# Editing an antibody against a DNA methyltransferase

An arginine sits on a loop of the target, a DNA methyltransferase, where two glutamates of the starting antibody Fv meet its positive charge. The rest of the site consists of nearby loops and stretches of helix. Every structure and every verdict on binding here comes from computation, not from experiment.

Target sequence: MQSFTERVVAIIQQIPPGHVMTYGQVAAEAGNPRGARQVVRVLHSMSKKYDLPWHRIINAQGGISTPENAEEKGNAQRQRLTSEGVQFDDKGRIPLEIYRWHPPL

Starting antibody: VH: EVQLVQSGAEVKKPGSSVKVSCKASGYSYSPYLMHWVRQAPGQGLEWIGEIDNYRDKPKYNQKFKDRATLTVDKSTSTAYMELSSLRSEDTAVYYCAREETDSPDSYEEVWGQGTLVTVSS VL: DIQMTQSPSSVSASVGDRVTITCKASQSIGDDLAWYQQKPGKSPKLLIYKGNNLASGVPSRFSDSGSGTDFTLTISSLQPEDFATYFCQQSDSDHFTFGGGTKVEIK

The prefixes H: and L: mark the antibody's heavy and light chains, and residues without a prefix belong to the target. Numbering runs sequentially along each chain and follows no antibody scheme. Each step makes one edit to the current lead, the best design so far.

1. In CDR-H3, H:Pro104 rests against the helical residues Tyr23, Ala36, Arg37 and Val40, so what does changing H:Pro104 to Phe do? The variant is predicted to bind far worse, and proline stays. No reliable pose emerges. Although phenylalanine generally suits nonpolar surfaces, its large, rigid ring may not fit this one.

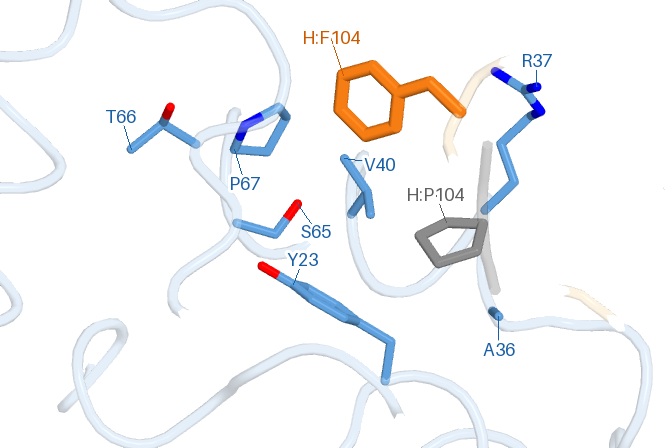
H:Pro104 to Phe beside Tyr23, Ala36, Arg37 and Val40, with the old side chain in gray, the new one in orange and target residues in blue. In every panel, a dashed line is a polar contact in that particular model; the description keeps to bonds found in a majority of the models.

2. What about H:Pro31 to Val in CDR-H1, where the proline lies against Gly24 and Gln25? The modelled interface improves, and this variant becomes the current lead. Valine touches the same two residues, while H:Tyr29 gains contact with Leu96 and H:Asp52 loses contact with Pro33. Removing proline's backbone constraint may let the loop settle more comfortably while keeping a small nonpolar group against the helix.

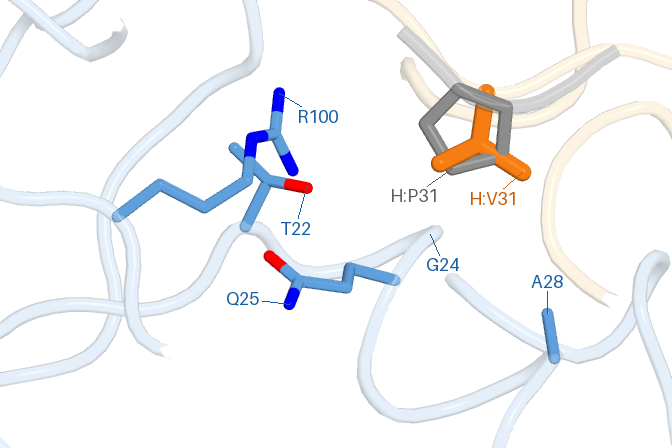
H:Pro31 to Val, with Thr22, Gly24, Gln25, Ala28 and Arg100.

3. Does H:Lys57 to Ile matter, given that this CDR-H2 lysine has no lasting contact with the target? Predicted binding is about the same, so the edit is set aside. Isoleucine does not engage the target either. A hydrogen bond from H:Tyr54 to His102 disappears, which suggests that this bond contributes little.

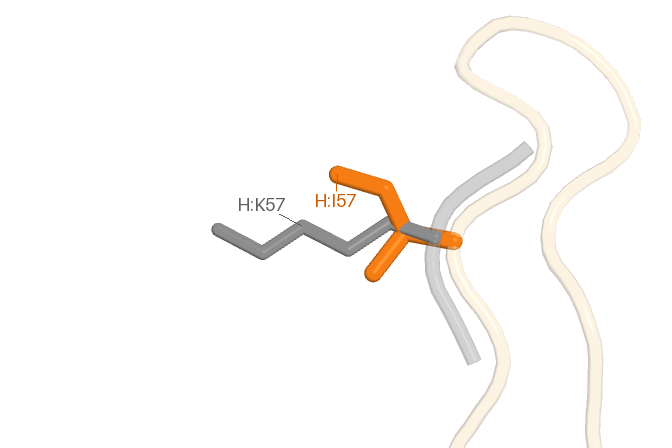
H:Lys57 to Ile, with no target residue close enough to draw.

4. In CDR-L3, L:Phe96 leans on the loop arginine, Arg34, so how does L:Phe96 to Tyr fare? The modelled interface holds roughly level, and phenylalanine remains. Tyrosine forms a hydrogen bond to Arg34 in place of the packing contact, apparently an even trade.

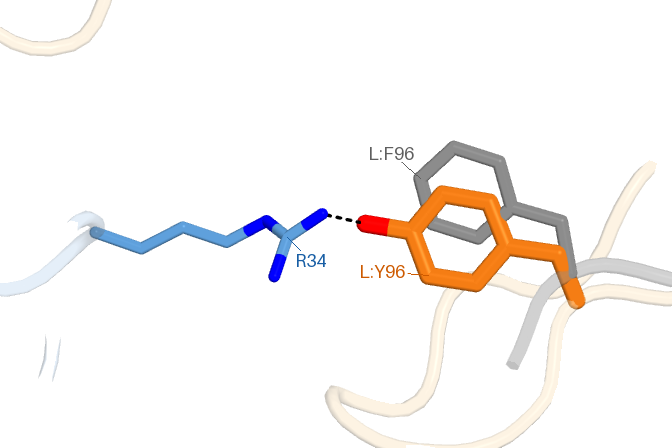
L:Phe96 to Tyr next to Arg34.

5. What follows from H:Tyr29 to Gly, when this CDR-H1 tyrosine touches Leu96 and Glu97 and its backbone hydrogen-bonds to Arg100? The edit is predicted to strengthen binding and joins the current lead. Glycine makes no persistent contact with the target, so the contacts do not explain the gain. One possibility is that a more flexible loop lets neighbouring residues sit better.

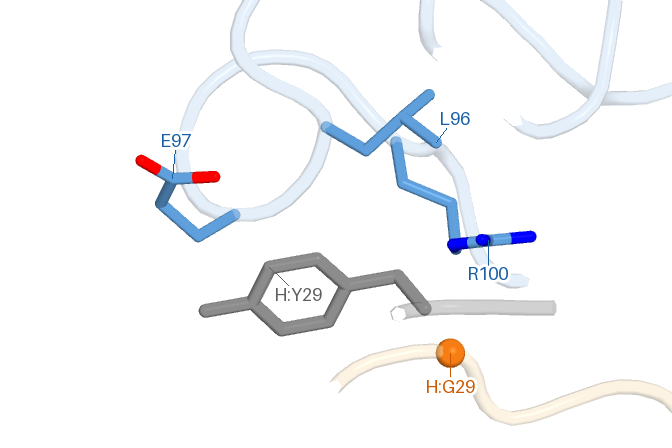
H:Tyr29 to Gly, with Leu96, Glu97 and Arg100.

6. In CDR-H3, H:Thr101 sits against Pro33, so what is the effect of H:Thr101 to Arg? The modelled interface deteriorates sharply, and the edit is dropped. The variant cannot be placed on the target with confidence. A long, positive side chain may be crowded here, and it may also be repelled by the nearby Arg34.

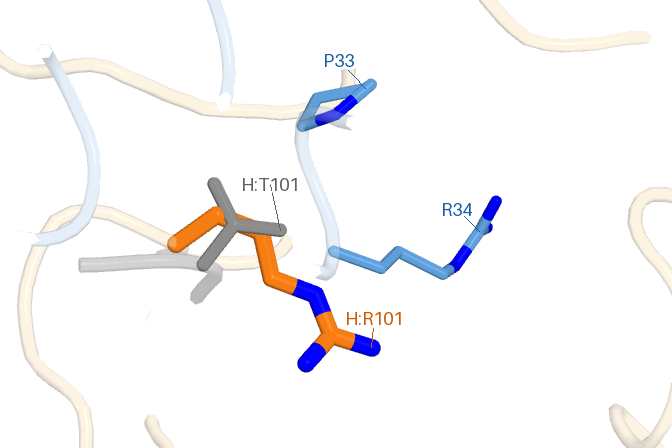
H:Thr101 to Arg beside Pro33 and Arg34.

7. How does an uncharged replacement, H:Thr101 to Tyr, do at that same contact with Pro33? It too is predicted to bind far worse, so threonine stays. Again there is no dependable pose. Arginine and tyrosine differ in charge but are both much larger than threonine, making limited room the simplest shared explanation.

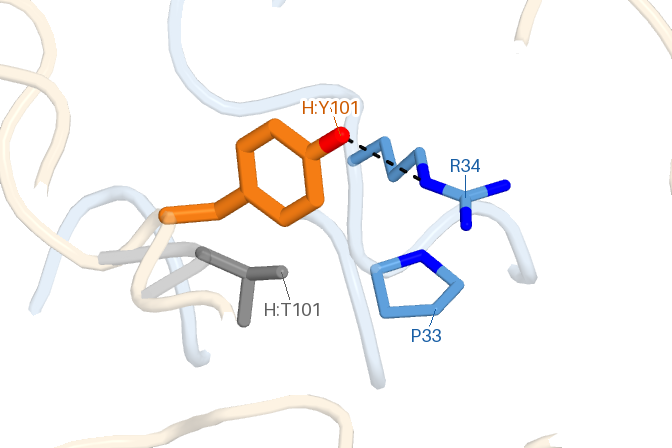
H:Thr101 to Tyr beside Pro33 and Arg34.

8. What does H:Glu99 to Tyr do in CDR-H3, where the glutamate forms a salt bridge with Arg34? It is predicted to diminish binding greatly and is not kept. The arrangement of the complex becomes uncertain. Tyrosine can hydrogen-bond to arginine, but it lacks the negative charge and adds bulk, and either difference could be responsible.

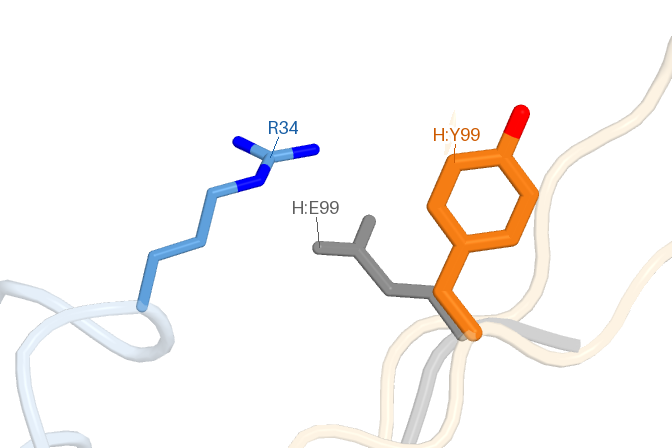
H:Glu99 to Tyr next to Arg34.

9. In CDR-H2, H:Tyr54 lies against Gln25 and Glu29 and hydrogen-bonds to both and to His102, so what comes of H:Tyr54 to Arg? This edit is predicted to weaken binding severely, and tyrosine is retained. No convincing pose is found. Arginine could in principle pair with Glu29, but it probably cannot replace a flat ring and hydroxyl fitted against the helix.

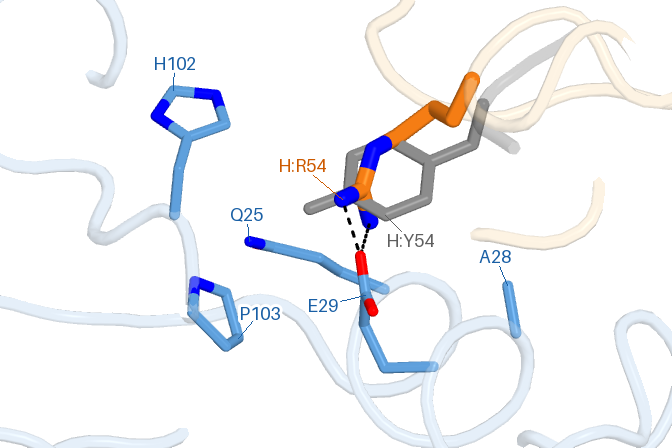
H:Tyr54 to Arg, with Gln25, Ala28, Glu29 and His102.

10. Next door, H:Asn53 has no stable contact with the target, so does H:Asn53 to Ala make a difference? It is predicted to boost binding, and the current lead takes it on. Alanine also stays clear of the target, and H:Arg55 loses a contact with Gly31. Neither observation accounts for the gain, which may reflect a change in the loop's preferred shape.

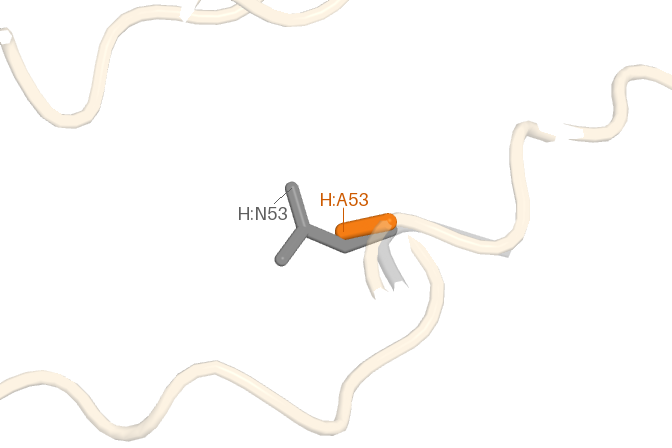
H:Asn53 to Ala, with no target residue near enough to show.

11. What about H:Asp105 to Ser, at a CDR-H3 position that likewise has no regular partner on the target? Predicted binding hardly moves, and aspartate stays. Serine finds no partner either, while H:Pro104 loses its contact with Arg37. The negative charge here seems dispensable.

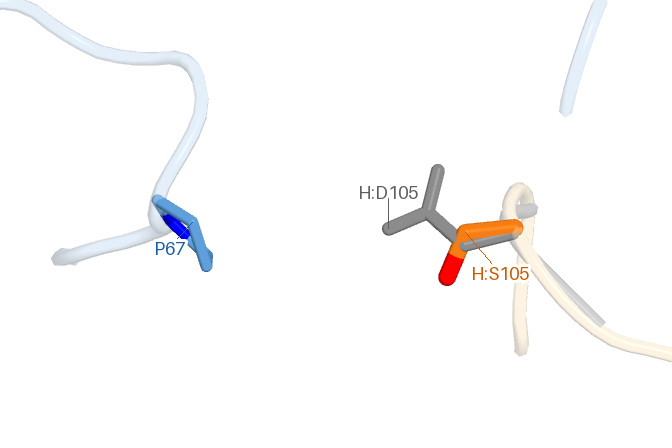
H:Asp105 to Ser near Pro67.

12. Back at the proline that meets Tyr23, Ala36, Arg37 and Val40, how does H:Pro104 to Leu fare? The variant is predicted to bind about as well as the current lead and does not replace it. Leucine touches the same residues and adds a hydrogen bond from its backbone to Arg37, while L:Phe96 loses contact with Arg34. The gain and the loss may cancel.

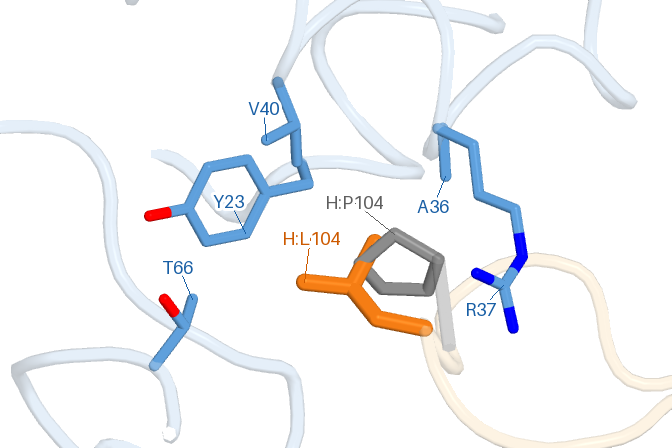
H:Pro104 to Leu, with Tyr23, Ala36, Arg37, Val40 and Thr66.

13. And what does H:Pro104 to Val do on that same patch? The modelled interface is again little changed, so proline remains. Valine touches Tyr23, Ala36 and Val40, its backbone hydrogen-bonds to Arg37, and the contact between L:Phe96 and Arg34 is again lost. Taken with steps 1 and 12, this suggests that the patch accepts aliphatic side chains of modest size but has no room for phenylalanine.

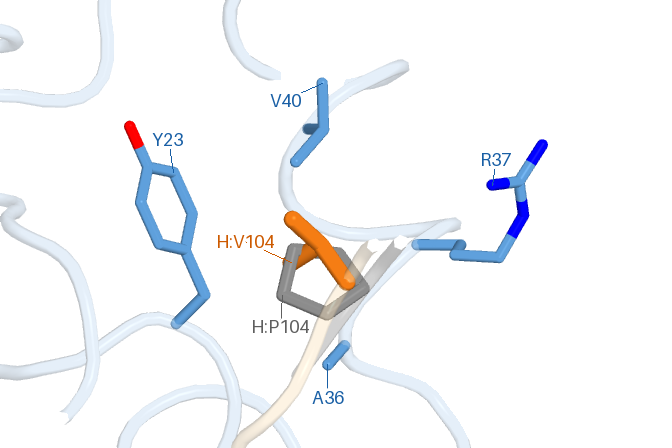
H:Pro104 to Val, with Tyr23, Ala36, Arg37 and Val40.

14. In CDR-H2, H:Arg55 touches Ala28 and hydrogen-bonds to its backbone, so what results from H:Arg55 to Gln? There is no clear shift in predicted binding, and the edit is left out. Glutamine reproduces both interactions, which implies that a neutral hydrogen-bond donor serves as well here as a charged one.

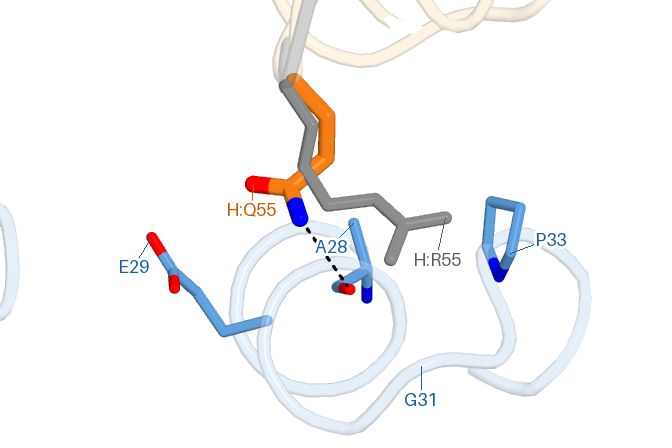
H:Arg55 to Gln, with Ala28, Glu29, Gly31 and Pro33.

15. What happens with L:Phe96 to Asp, which puts an acid where the ring rests on Arg34? Binding is predicted to stay much the same, and the current lead keeps phenylalanine. Aspartate makes no sustained contact with the target. With two glutamates already at hand, Arg34 may have little use for another acid, and the ring's packing appears to be a minor contribution.

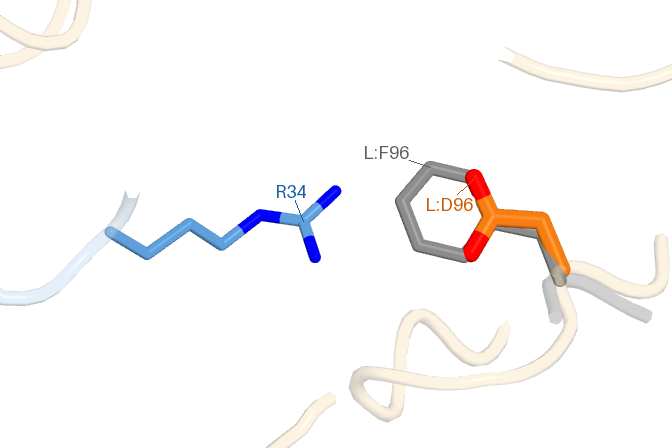
L:Phe96 to Asp next to Arg34.

16. In CDR-H3, H:Asp102 hydrogen-bonds to Thr22 and the backbone of Gly24 and touches Gly24 and Ala60, so what does H:Asp102 to Tyr do? The modelled interface deteriorates badly, and aspartate is kept. No trustworthy pose remains. A small carboxylate is well suited to the exposed backbone NH groups at the start of a helix, and tyrosine probably cannot reproduce that geometry.

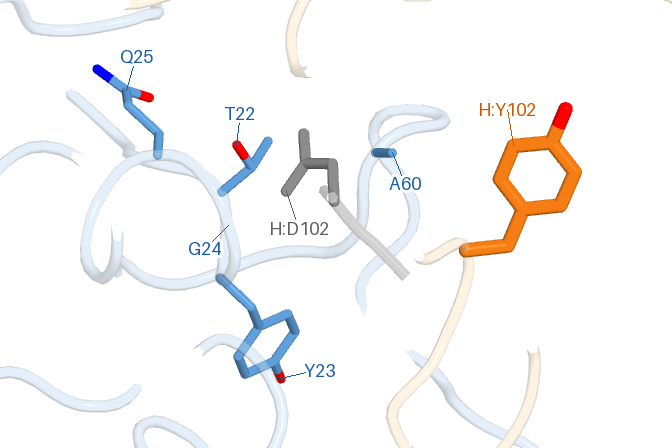
H:Asp102 to Tyr, with Thr22, Tyr23, Gly24, Gln25 and Ala60.

The best design of the series is the one from step 10, which combines H:Pro31 to Val, H:Tyr29 to Gly and H:Asn53 to Ala. It is predicted to bind far better than the start, and its interface is modelled with confidence.

Final antibody: VH: EVQLVQSGAEVKKPGSSVKVSCKASGYSGSVYLMHWVRQAPGQGLEWIGEIDAYRDKPKYNQKFKDRATLTVDKSTSTAYMELSSLRSEDTAVYYCAREETDSPDSYEEVWGQGTLVTVSS VL: DIQMTQSPSSVSASVGDRVTITCKASQSIGDDLAWYQQKPGKSPKLLIYKGNNLASGVPSRFSDSGSGTDFTLTISSLQPEDFATYFCQQSDSDHFTFGGGTKVEIK

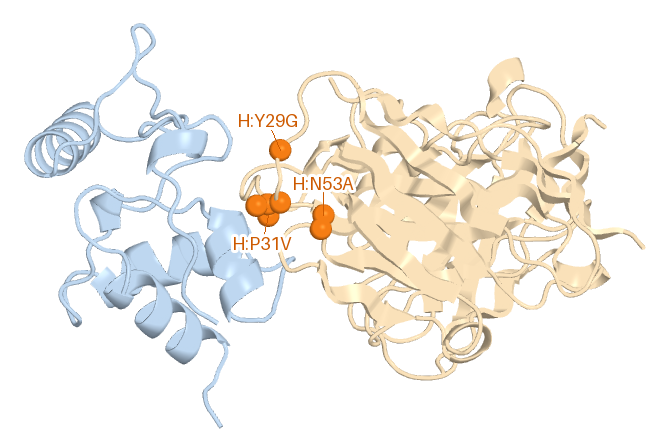
The whole final complex, with the target in pale blue, the antibody in pale orange and the side chains that differ from the start as orange spheres.

Against this target, the predictions favor an interface carried mainly by the heavy chain. Arg34 is met by two acids, H:Glu50 and H:Glu99, with H:Leu33 packed alongside, although only H:Glu99 is tested here. The helix bearing Gly24, Gln25 and Glu29 is best served by the short acid H:Asp102 at its start and by the ring and hydroxyl of H:Tyr54 along its side. Pro33 suits a small neighbour such as H:Thr101, and the patch around Tyr23 and Val40 takes proline, valine or leucine at H:104.

Around that core, the predictions favor valine at H:31, glycine at H:29 and alanine at H:53, perhaps through loop shape, since none of these residues adds a contact of its own. They are largely indifferent to the replacements tried at H:55, H:57, H:105 and L:96. The edits they argue against are bulky side chains at H:101, phenylalanine at H:104, arginine in place of H:Tyr54, and tyrosine in place of the acids at H:99 and H:102.